Substitutions in a small helical binder for a Novosphingobium MPN domain protein

The starting design was a 64-residue minibinder that laid two helices against an MPN domain-containing protein from an unclassified Novosphingobium.

Target sequence: MLAASDRQILEACGHLNEVGSMIVGARALVLASLQEAVTRTKVDPDDANFTNYLSLKLGGRPHEELHAIFVDHAGGFIAEELISIGGTGRVDAKVSVIIRRSIELAASGFYLVHNHPSKCPNPSPDDVRATRQISSVARALEIDLIDHFVIAGRRVVSMRGLDLL

Starting design: DAEEEEEEVVQRIQEVIEKLIRLVFRNRNGGGGARSIRDIDDAAHELRSLLRRFVRIRAEAAQQ

The two are predicted to dock like this:
Amino acid sequence: MLAASDRQILEACGHLNEVGSMIVGARALVLASLQEAVTRTKVDPDDANFTNYLSLKLGGRPHEELHAIFVDHAGGFIAEELISIGGTGRVDAKVSVIIRRSIELAASGFYLVHNHPSKCPNPSPDDVRATRQISSVARALEIDLIDHFVIAGRRVVSMRGLDLL
Amino acid sequence: DAEEEEEEVVQRIQEVIEKLIRLVFRNRNGGGGARSIRDIDDAAHELRSLLRRFVRIRAEAAQQ
């Protein structure tokens, strides 16, 4: 409910069209403001703005999306990019895209973020295995995978915080 | 300062959005009626006021 998609909100409003539009617009405004706060200085995964941003952006998405947040050597935000949709696909292909973009952006590290539409934030064994594989390849090129966050609704779980990386 | 004021307003906007979403889903799920609509209208009014305040803060910051 709290992480409902824009479509679900508009459907629930029914004939209250102005209310539905205002909720959707206000959420977009909050997301933009949080994104500016996250990108303004050093990316800080302990900052509530960061976890609120991830939850608001991805928590209600109906399909799994994998995103990378690229940072410089000081932890400063460079870019956030969609890597894949659907939760499947070859790890080698994901690694190739992440490494290429890291080099093009002159990133020294990155965060991974993906959502679980099932509302369970616990990383799966496959999630952990894929993440470790990505980290191993990136580290060989001196690019650091800093953490991987799993988003389910309003919940954000850190793989590094769980000692899985 | 303006950054602190914006953060406070954004936090309040998010809280009112969450309240309004709960009210809308409750209304659809069988909570309908005059009271339910009044609660939605009251929360929507509060949200509109906060959005106007946010726009003022950003407009004033852009003038610096």
């Amino acid at each position: 409910m709290l992480a409902a998609s824009d479509r679900q909100i508009l459907e629930a409003c029914g004939h209250l069209n102005e209310v539905g539009s205002m909720i959707v617009g206000a959420r977009a405004l909050v997301l933009a403001s949080l994104q500016e706060a996250v990108t303004r200085t050093k990316v800080d995964p302990d900052d509530a703005n960061f976890t609120n941003y991830l939850s608001l952006k991805l928590g209600g998405r109906p399909h799994e999306e994998l995103h990378a947040i690229f940072v410089d050597h000081a932890g400063g935000f460079i870019a956030e990019e969609l890597i894949s949709i659907g939760g499947t696909g070859r790890v080698d292909a994901k690694v190739s895209v992440i490494i290429r973009r890291s080099i093009e952006l002159a990133a020294s590290g990155f965060y991974l973020v993906h959502n679980h539409p099932s509302k369970c934030p616990n990383p799966s064994p496959d999630d952990v295995r894929a993440t470790r594989q990505i980290s191993s390849v990136a580290r060989a090129l001196e690019i650091d995978l800093i953490d991987h966050f799993v988003i389910a609704g309003r919940r954000v779980v850190s793989m590094r915080g769980l000692d899985l990386l | 300062d303006a950054e602190e004021e914006e953060e406070e307003v954004v936090q309040r906007i998010q809280e009112v959005i969450e309240k309004l979403i709960r009210l809308v889903f409750r209304n659809r799920n069988g909570g309908g009626g005059a009271r339910s609509i009044r609660d939605i209208d009251d929360a929507a009014h509060e949200l509109r006021s906060l959005l106007r305040r946010f726009v003022r803060i950003r407009a004033e910051a852009a003038q610096q």

The binder's first helix made most of the contact, running from V10 through I17 and I21 to F25 along a largely nonpolar surface that included the target's V30, A26, I23 and A12. From the second helix, L47, L51 and F54 covered the target's M22, A26 and L29. Every structure here was computed, and every verdict on binding comes from a prediction of the interface, not a measurement.

The first design carried E6R/Q11E. E6 had hydrogen-bonded to the target's S33, close to its like-charged E36, while Q11 grazed its N52. The pair was predicted to make the binder bind worse. R6 lost the hydrogen bond and sat near the target's R40, and E11 found no lasting partner. In this setting, one charge repulsion may simply have replaced another.

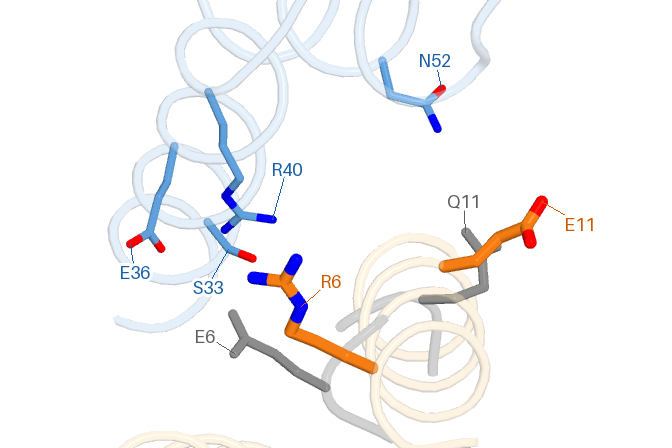
E6R/Q11E near the target's S33, E36, R40 and N52, with old side chains in gray, new ones in orange and target residues in blue. Here and below, any dashes link polar atoms that lie close in one sampled model; the text counts only contacts that most of the models share.

Q11E/Q14M/E18D also began from the starting design, where Q11 grazed the target's N52, Q14 rested on its V30 and E18 on its L2. The modelled association improved, and this became the current lead. M14 lay against the target's N52 and L56, while E11 and D18 made only light contacts. Methionine's flexible, nonpolar chain plausibly suited that leucine, though the three substitutions share the credit.

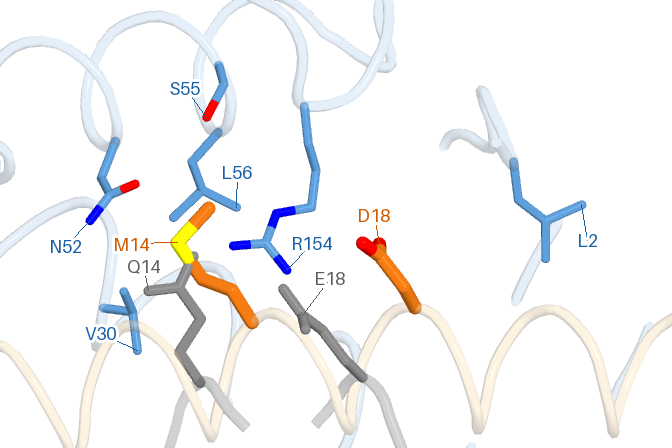
Q14M and E18D with the target's L2, V30, N52, L56 and R154.

In the current lead, D18 brushed the target's L2 and R154, and L20 rested on its V19 and I23. D18E/L20E left a far weaker binder in the prediction, with no reliable placement on the target. Since E18 merely restored the starting residue, the likelier cause was a charge at position 20 facing two nonpolar side chains.

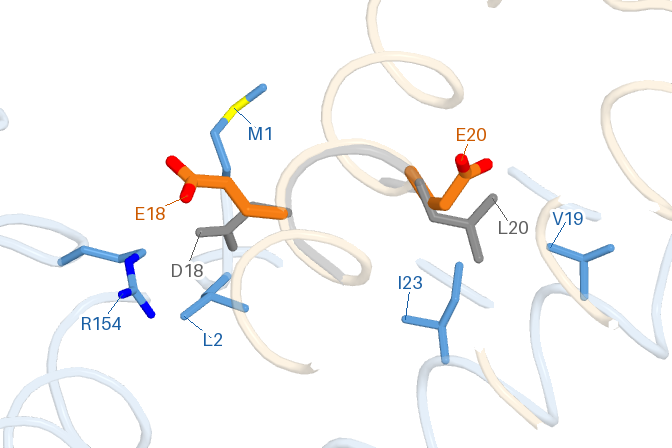
D18E/L20E with the target's L2, V19, I23 and R154.

Next came I17V/D18Q, changing an isoleucine that lay across the target's A26 and R27 and the same lightly engaged aspartate. This design was predicted to underperform the current lead. Q18 gained a hydrogen bond to the target's R154, but V17 no longer reached its A26. Valine is one carbon shorter, and the lost packing may have outweighed the new bond.

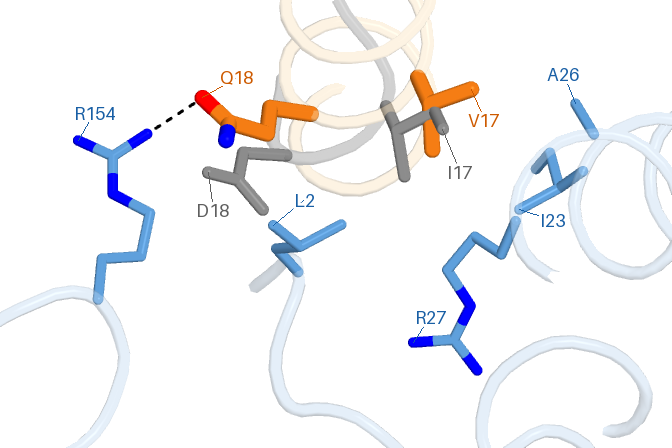
I17V/D18Q with the target's L2, A26, R27 and R154.

I21N/R58G altered both helices. I21 had nestled among the target's L2, I9 and I23, and R58 had bonded to its S33 and E36. With these applied, computed binding went down. N21 only skimmed the target's I9 and I23, G58 made no lasting contact, and the binder's F25 slipped off the target's Q8 and A12. A polar amide was probably a poor filler for this greasy patch.

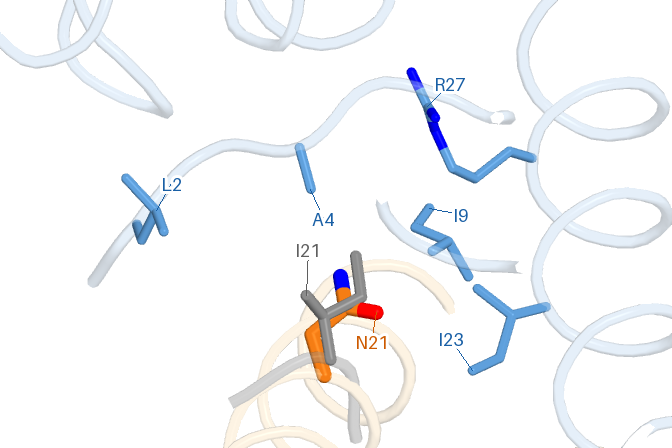
I21N with the target's L2, I9 and I23.

E7Y/V24K replaced a glutamate near the target's like-charged D47 and a valine seated on its A12 and C13. Once these were introduced, the binder was predicted to be much weaker, and no dependable bound structure emerged. A long, charged lysine seems ill suited to valine's small nonpolar seat, although the tyrosine may have contributed.

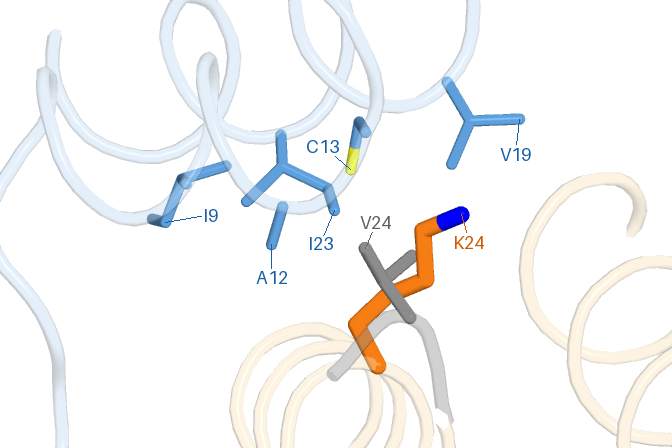
V24K with the target's A12, C13, V19 and I23.

V10P/E11Y changed two neighbours, V10 resting on the target's L34 and E11 grazing its A48, N52 and R154. The prediction had this design binding worse. Y11 settled against the target's N52, but P10 only brushed its V30, and the binder's M14 lost hold of that N52. Proline cannot donate a backbone hydrogen bond and may have disturbed the helix.

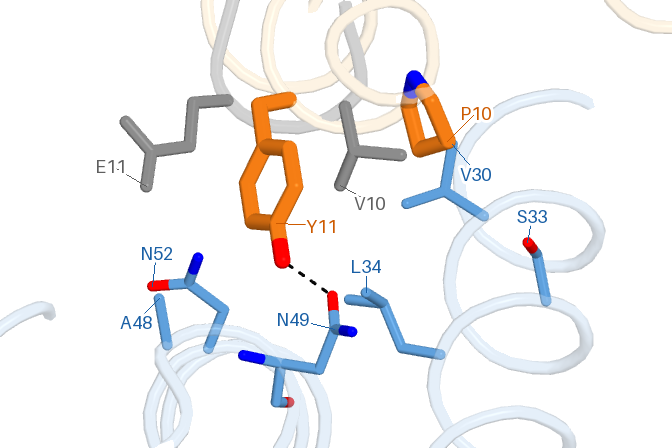
V10P/E11Y with the target's V30, L34, A48 and N52.

E11L/V55Q swapped that same glutamate and a valine in slight contact with the target's L29. The modelled association held about level, and neither substitution was kept. L11 just reached the target's N52 and Q55 its L29. Both positions appeared peripheral enough to tolerate a change in polarity.

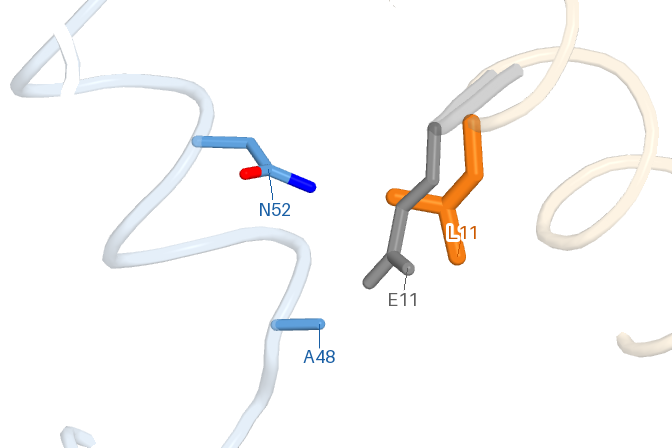
E11L with the target's A48 and N52.

I21D/R56D/R58L returned to the isoleucine among the target's L2, I9 and I23 and the arginine bonded to its S33 and E36; R56 had no regular partner. The trio left a weaker predicted binder. D21 formed a salt bridge with the target's R27, but the binder's V24 lost the target's A12 and C13, and F25 lost its Q8. L58 only grazed the target's S33, and D56 stayed free. As with asparagine, a polar residue at 21 seemed to loosen the neighbouring packing.

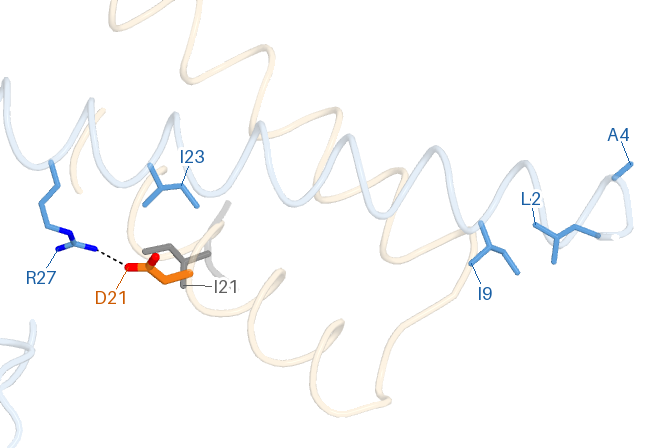
I21D with the target's L2, I9, I23 and R27.

V10I/E15D made two conservative changes where V10 met the target's L34 and E15 brushed its R154. The design was predicted to outbind the current lead, and replaced it. I10 spanned the target's V30 and L34, D15 formed a salt bridge with its R154, and M14 now leaned on that arginine too. An extra carbon at 10 and a shorter acid at 15 may each have fitted better.

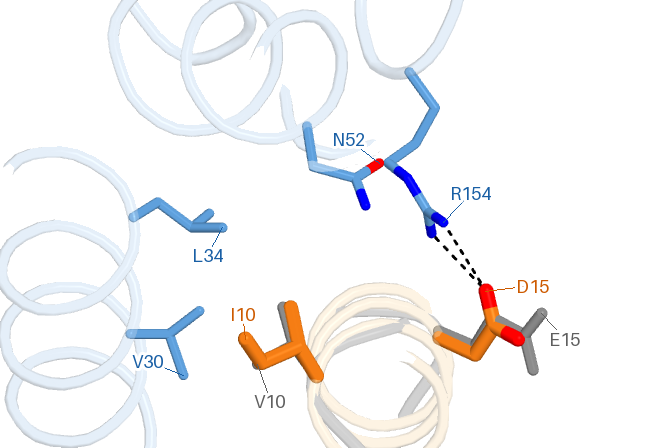
V10I/E15D with the target's V30, L34 and R154.

M14A/F25S/L47I touched three patches: M14 lay on the target's N52, L56 and R154, F25 on its A4, Q8 and A12, and L47 on its M22 and A26. With these applied, predicted binding fell sharply, and the binder could not be placed with confidence. Shrinking two large side chains presumably removed much of the buried surface, but the blame cannot be divided.

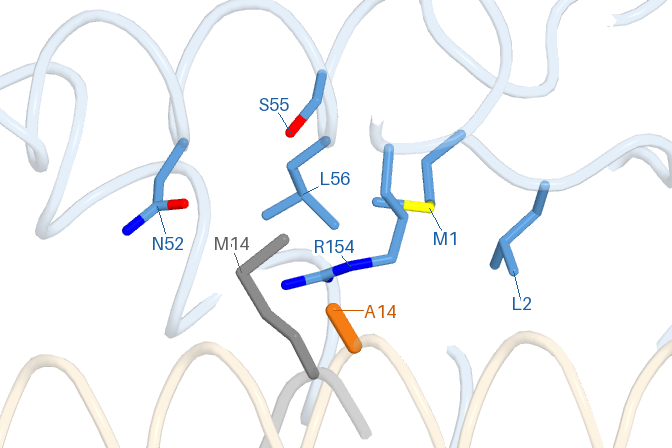
M14A with the target's N52, L56 and R154.

In I17F/R28Q, the outgoing isoleucine had covered the target's A26 and R27, and the arginine its A12. The binder became far weaker in the model. Q28 kept its contact and F17 added the target's L2 and L56, but the binder's L47 came off the target's A26. The ring may have wedged the surfaces apart; reaching more residues does not guarantee a better fit.

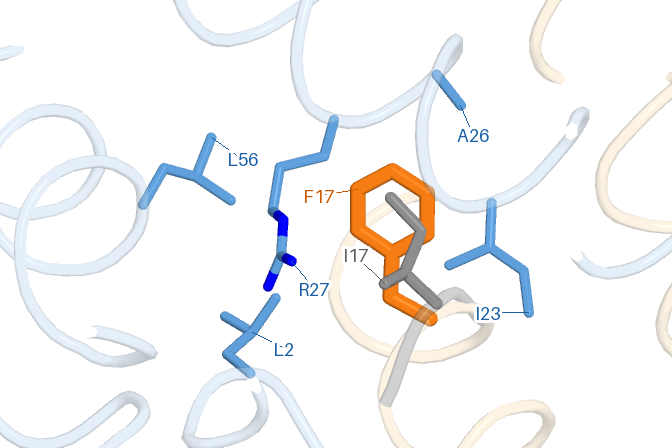
I17F with the target's L2, A26, R27 and L56.

R52A/R58L removed two arginines from the second helix, R52 without a regular partner and R58 in a salt bridge with the target's E36. The design was predicted to bind no differently, and the current lead stayed. A52 remained free and L58 brushed the target's S33. The bridge thus looked dispensable, which points to position 21 in the earlier designs that changed both 21 and 58.

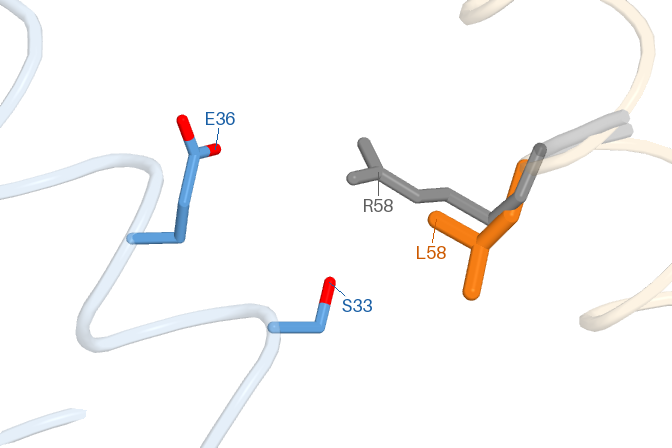
R58L with the target's S33 and E36.

D15S/V24Y replaced the aspartate paired with the target's R154 and the valine on its A12 and C13. The computed association deteriorated badly. S15 kept only a faint contact with that arginine. Y24 shifted toward the target's L16 and V19, leaving A12, while the binder's F25 lost the target's Q8. The ring was probably too large for the site, and the missing salt bridge may have added to the cost.

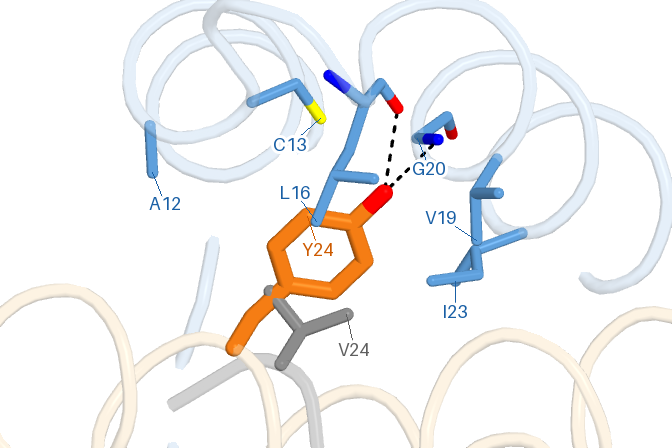
V24Y with the target's A12, C13, L16 and V19.

E6R/E7V changed two glutamates, E6 grazing the target's S33 and E7 lying near its acidic D47. This left a stronger predicted binder, which became the current lead. R6 hydrogen-bonded to the target's N49 and S33, including the S33 backbone, and the binder's E3 also bonded to that N49. V7 lightly met the target's A48, N49 and N52. E6R had been part of a weaker design earlier, so its value seems to depend on its surroundings, perhaps on removing the repulsion at 7.

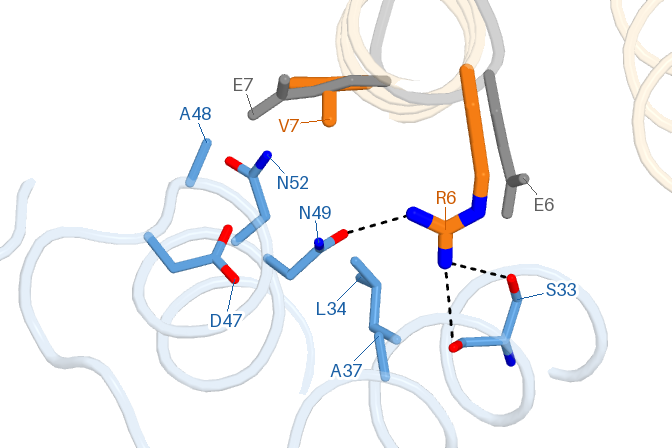
E6R/E7V with the target's S33, D47, A48, N49 and N52.

V24F/F54W enlarged the valine on the target's A12 and C13 and a phenylalanine on its L29 and S33. This design was predicted to fall far short of the current lead. W54 kept the same partners, but F24 traded its own for the target's L16, and R6 lost its hydrogen bonds. As with tyrosine, a ring at 24 seemed not to fit, though the tryptophan cannot be cleared.

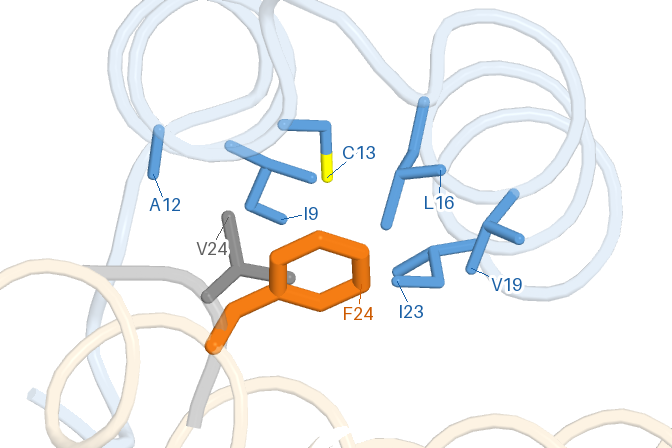
V24F with the target's A12, C13 and L16.

I37N/L47I changed an isoleucine that skimmed the target's L16 and a leucine spanning its M22 and A26. With both applied, predicted binding dropped. N37 had no lasting contact, and I47 kept only the target's M22. Isoleucine branches closer to the backbone than leucine, which may have cost it the reach to the alanine.

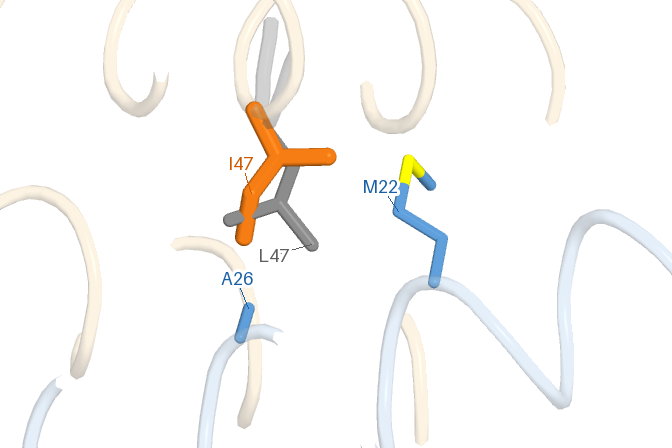
L47I with the target's M22 and A26.

E11Y/F25Y put tyrosines where E11 hydrogen-bonded to the target's N52 and F25 covered its A4, Q8 and A12. The binder was then expected to be much weaker. Y11 touched the target's N52 without the bond, Y25 moved onto its M1 and kept only A12 of the old partners, and R6 lost its backbone bond to the target's S33. The added hydroxyl may have displaced the ring at 25, but both designs containing Y11 fared worse too.

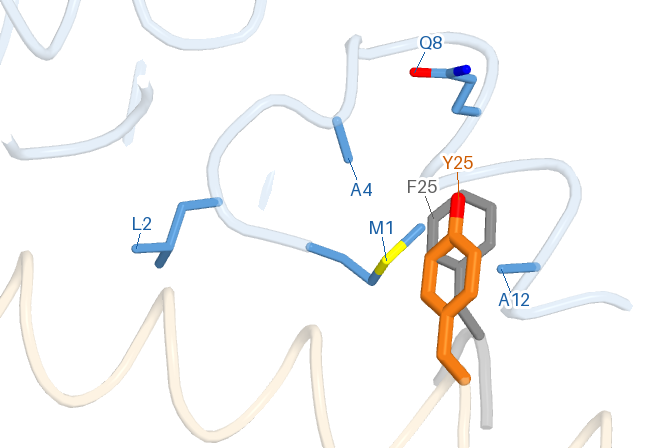
F25Y with the target's M1, A4, Q8 and A12.

The best design overall was the lead that emerged from E6R/E7V, carrying E6R/E7V/V10I/Q11E/Q14M/E15D/E18D. It was predicted to bind far better than the start, with a confidently modelled interface.

Final design: DAEEERVEVIERIMDVIDKLIRLVFRNRNGGGGARSIRDIDDAAHELRSLLRRFVRIRAEAAQQ

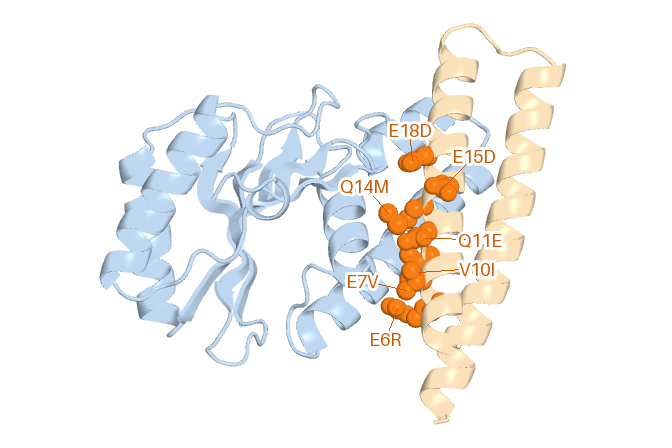
The final complex, with the target in pale blue, the binder in pale orange and side chains that differ from the start as orange spheres.

For this target, the predictions favor a closely fitted nonpolar core. On the binder's first helix, that means isoleucine at 17 against the target's A26 and R27, leucine at 20 and isoleucine at 21 around its I23, a small valine at 24 on its A12 and C13, and phenylalanine at 25 over its A4, Q8 and A12. Isoleucine at 10 and methionine at 14 extend the packing to the target's V30, L34 and L56. On the second helix, L47, L51 and F54 cover the target's M22, A26 and L29.

Around that core, they favor aspartate at 15 for the target's R154, glutamate at 11 for its N52, and arginine at 6, accompanied by valine at 7, for its S33 and N49. Binder positions 52, 55 and 58 looked tolerant. Although every substitution was tested in company, the pattern argues against polar or charged residues at 20, 21 and 24, rings at 17 and 24, trimming or reshaping the side chains at 14, 17, 25 and 47, and proline in the first helix.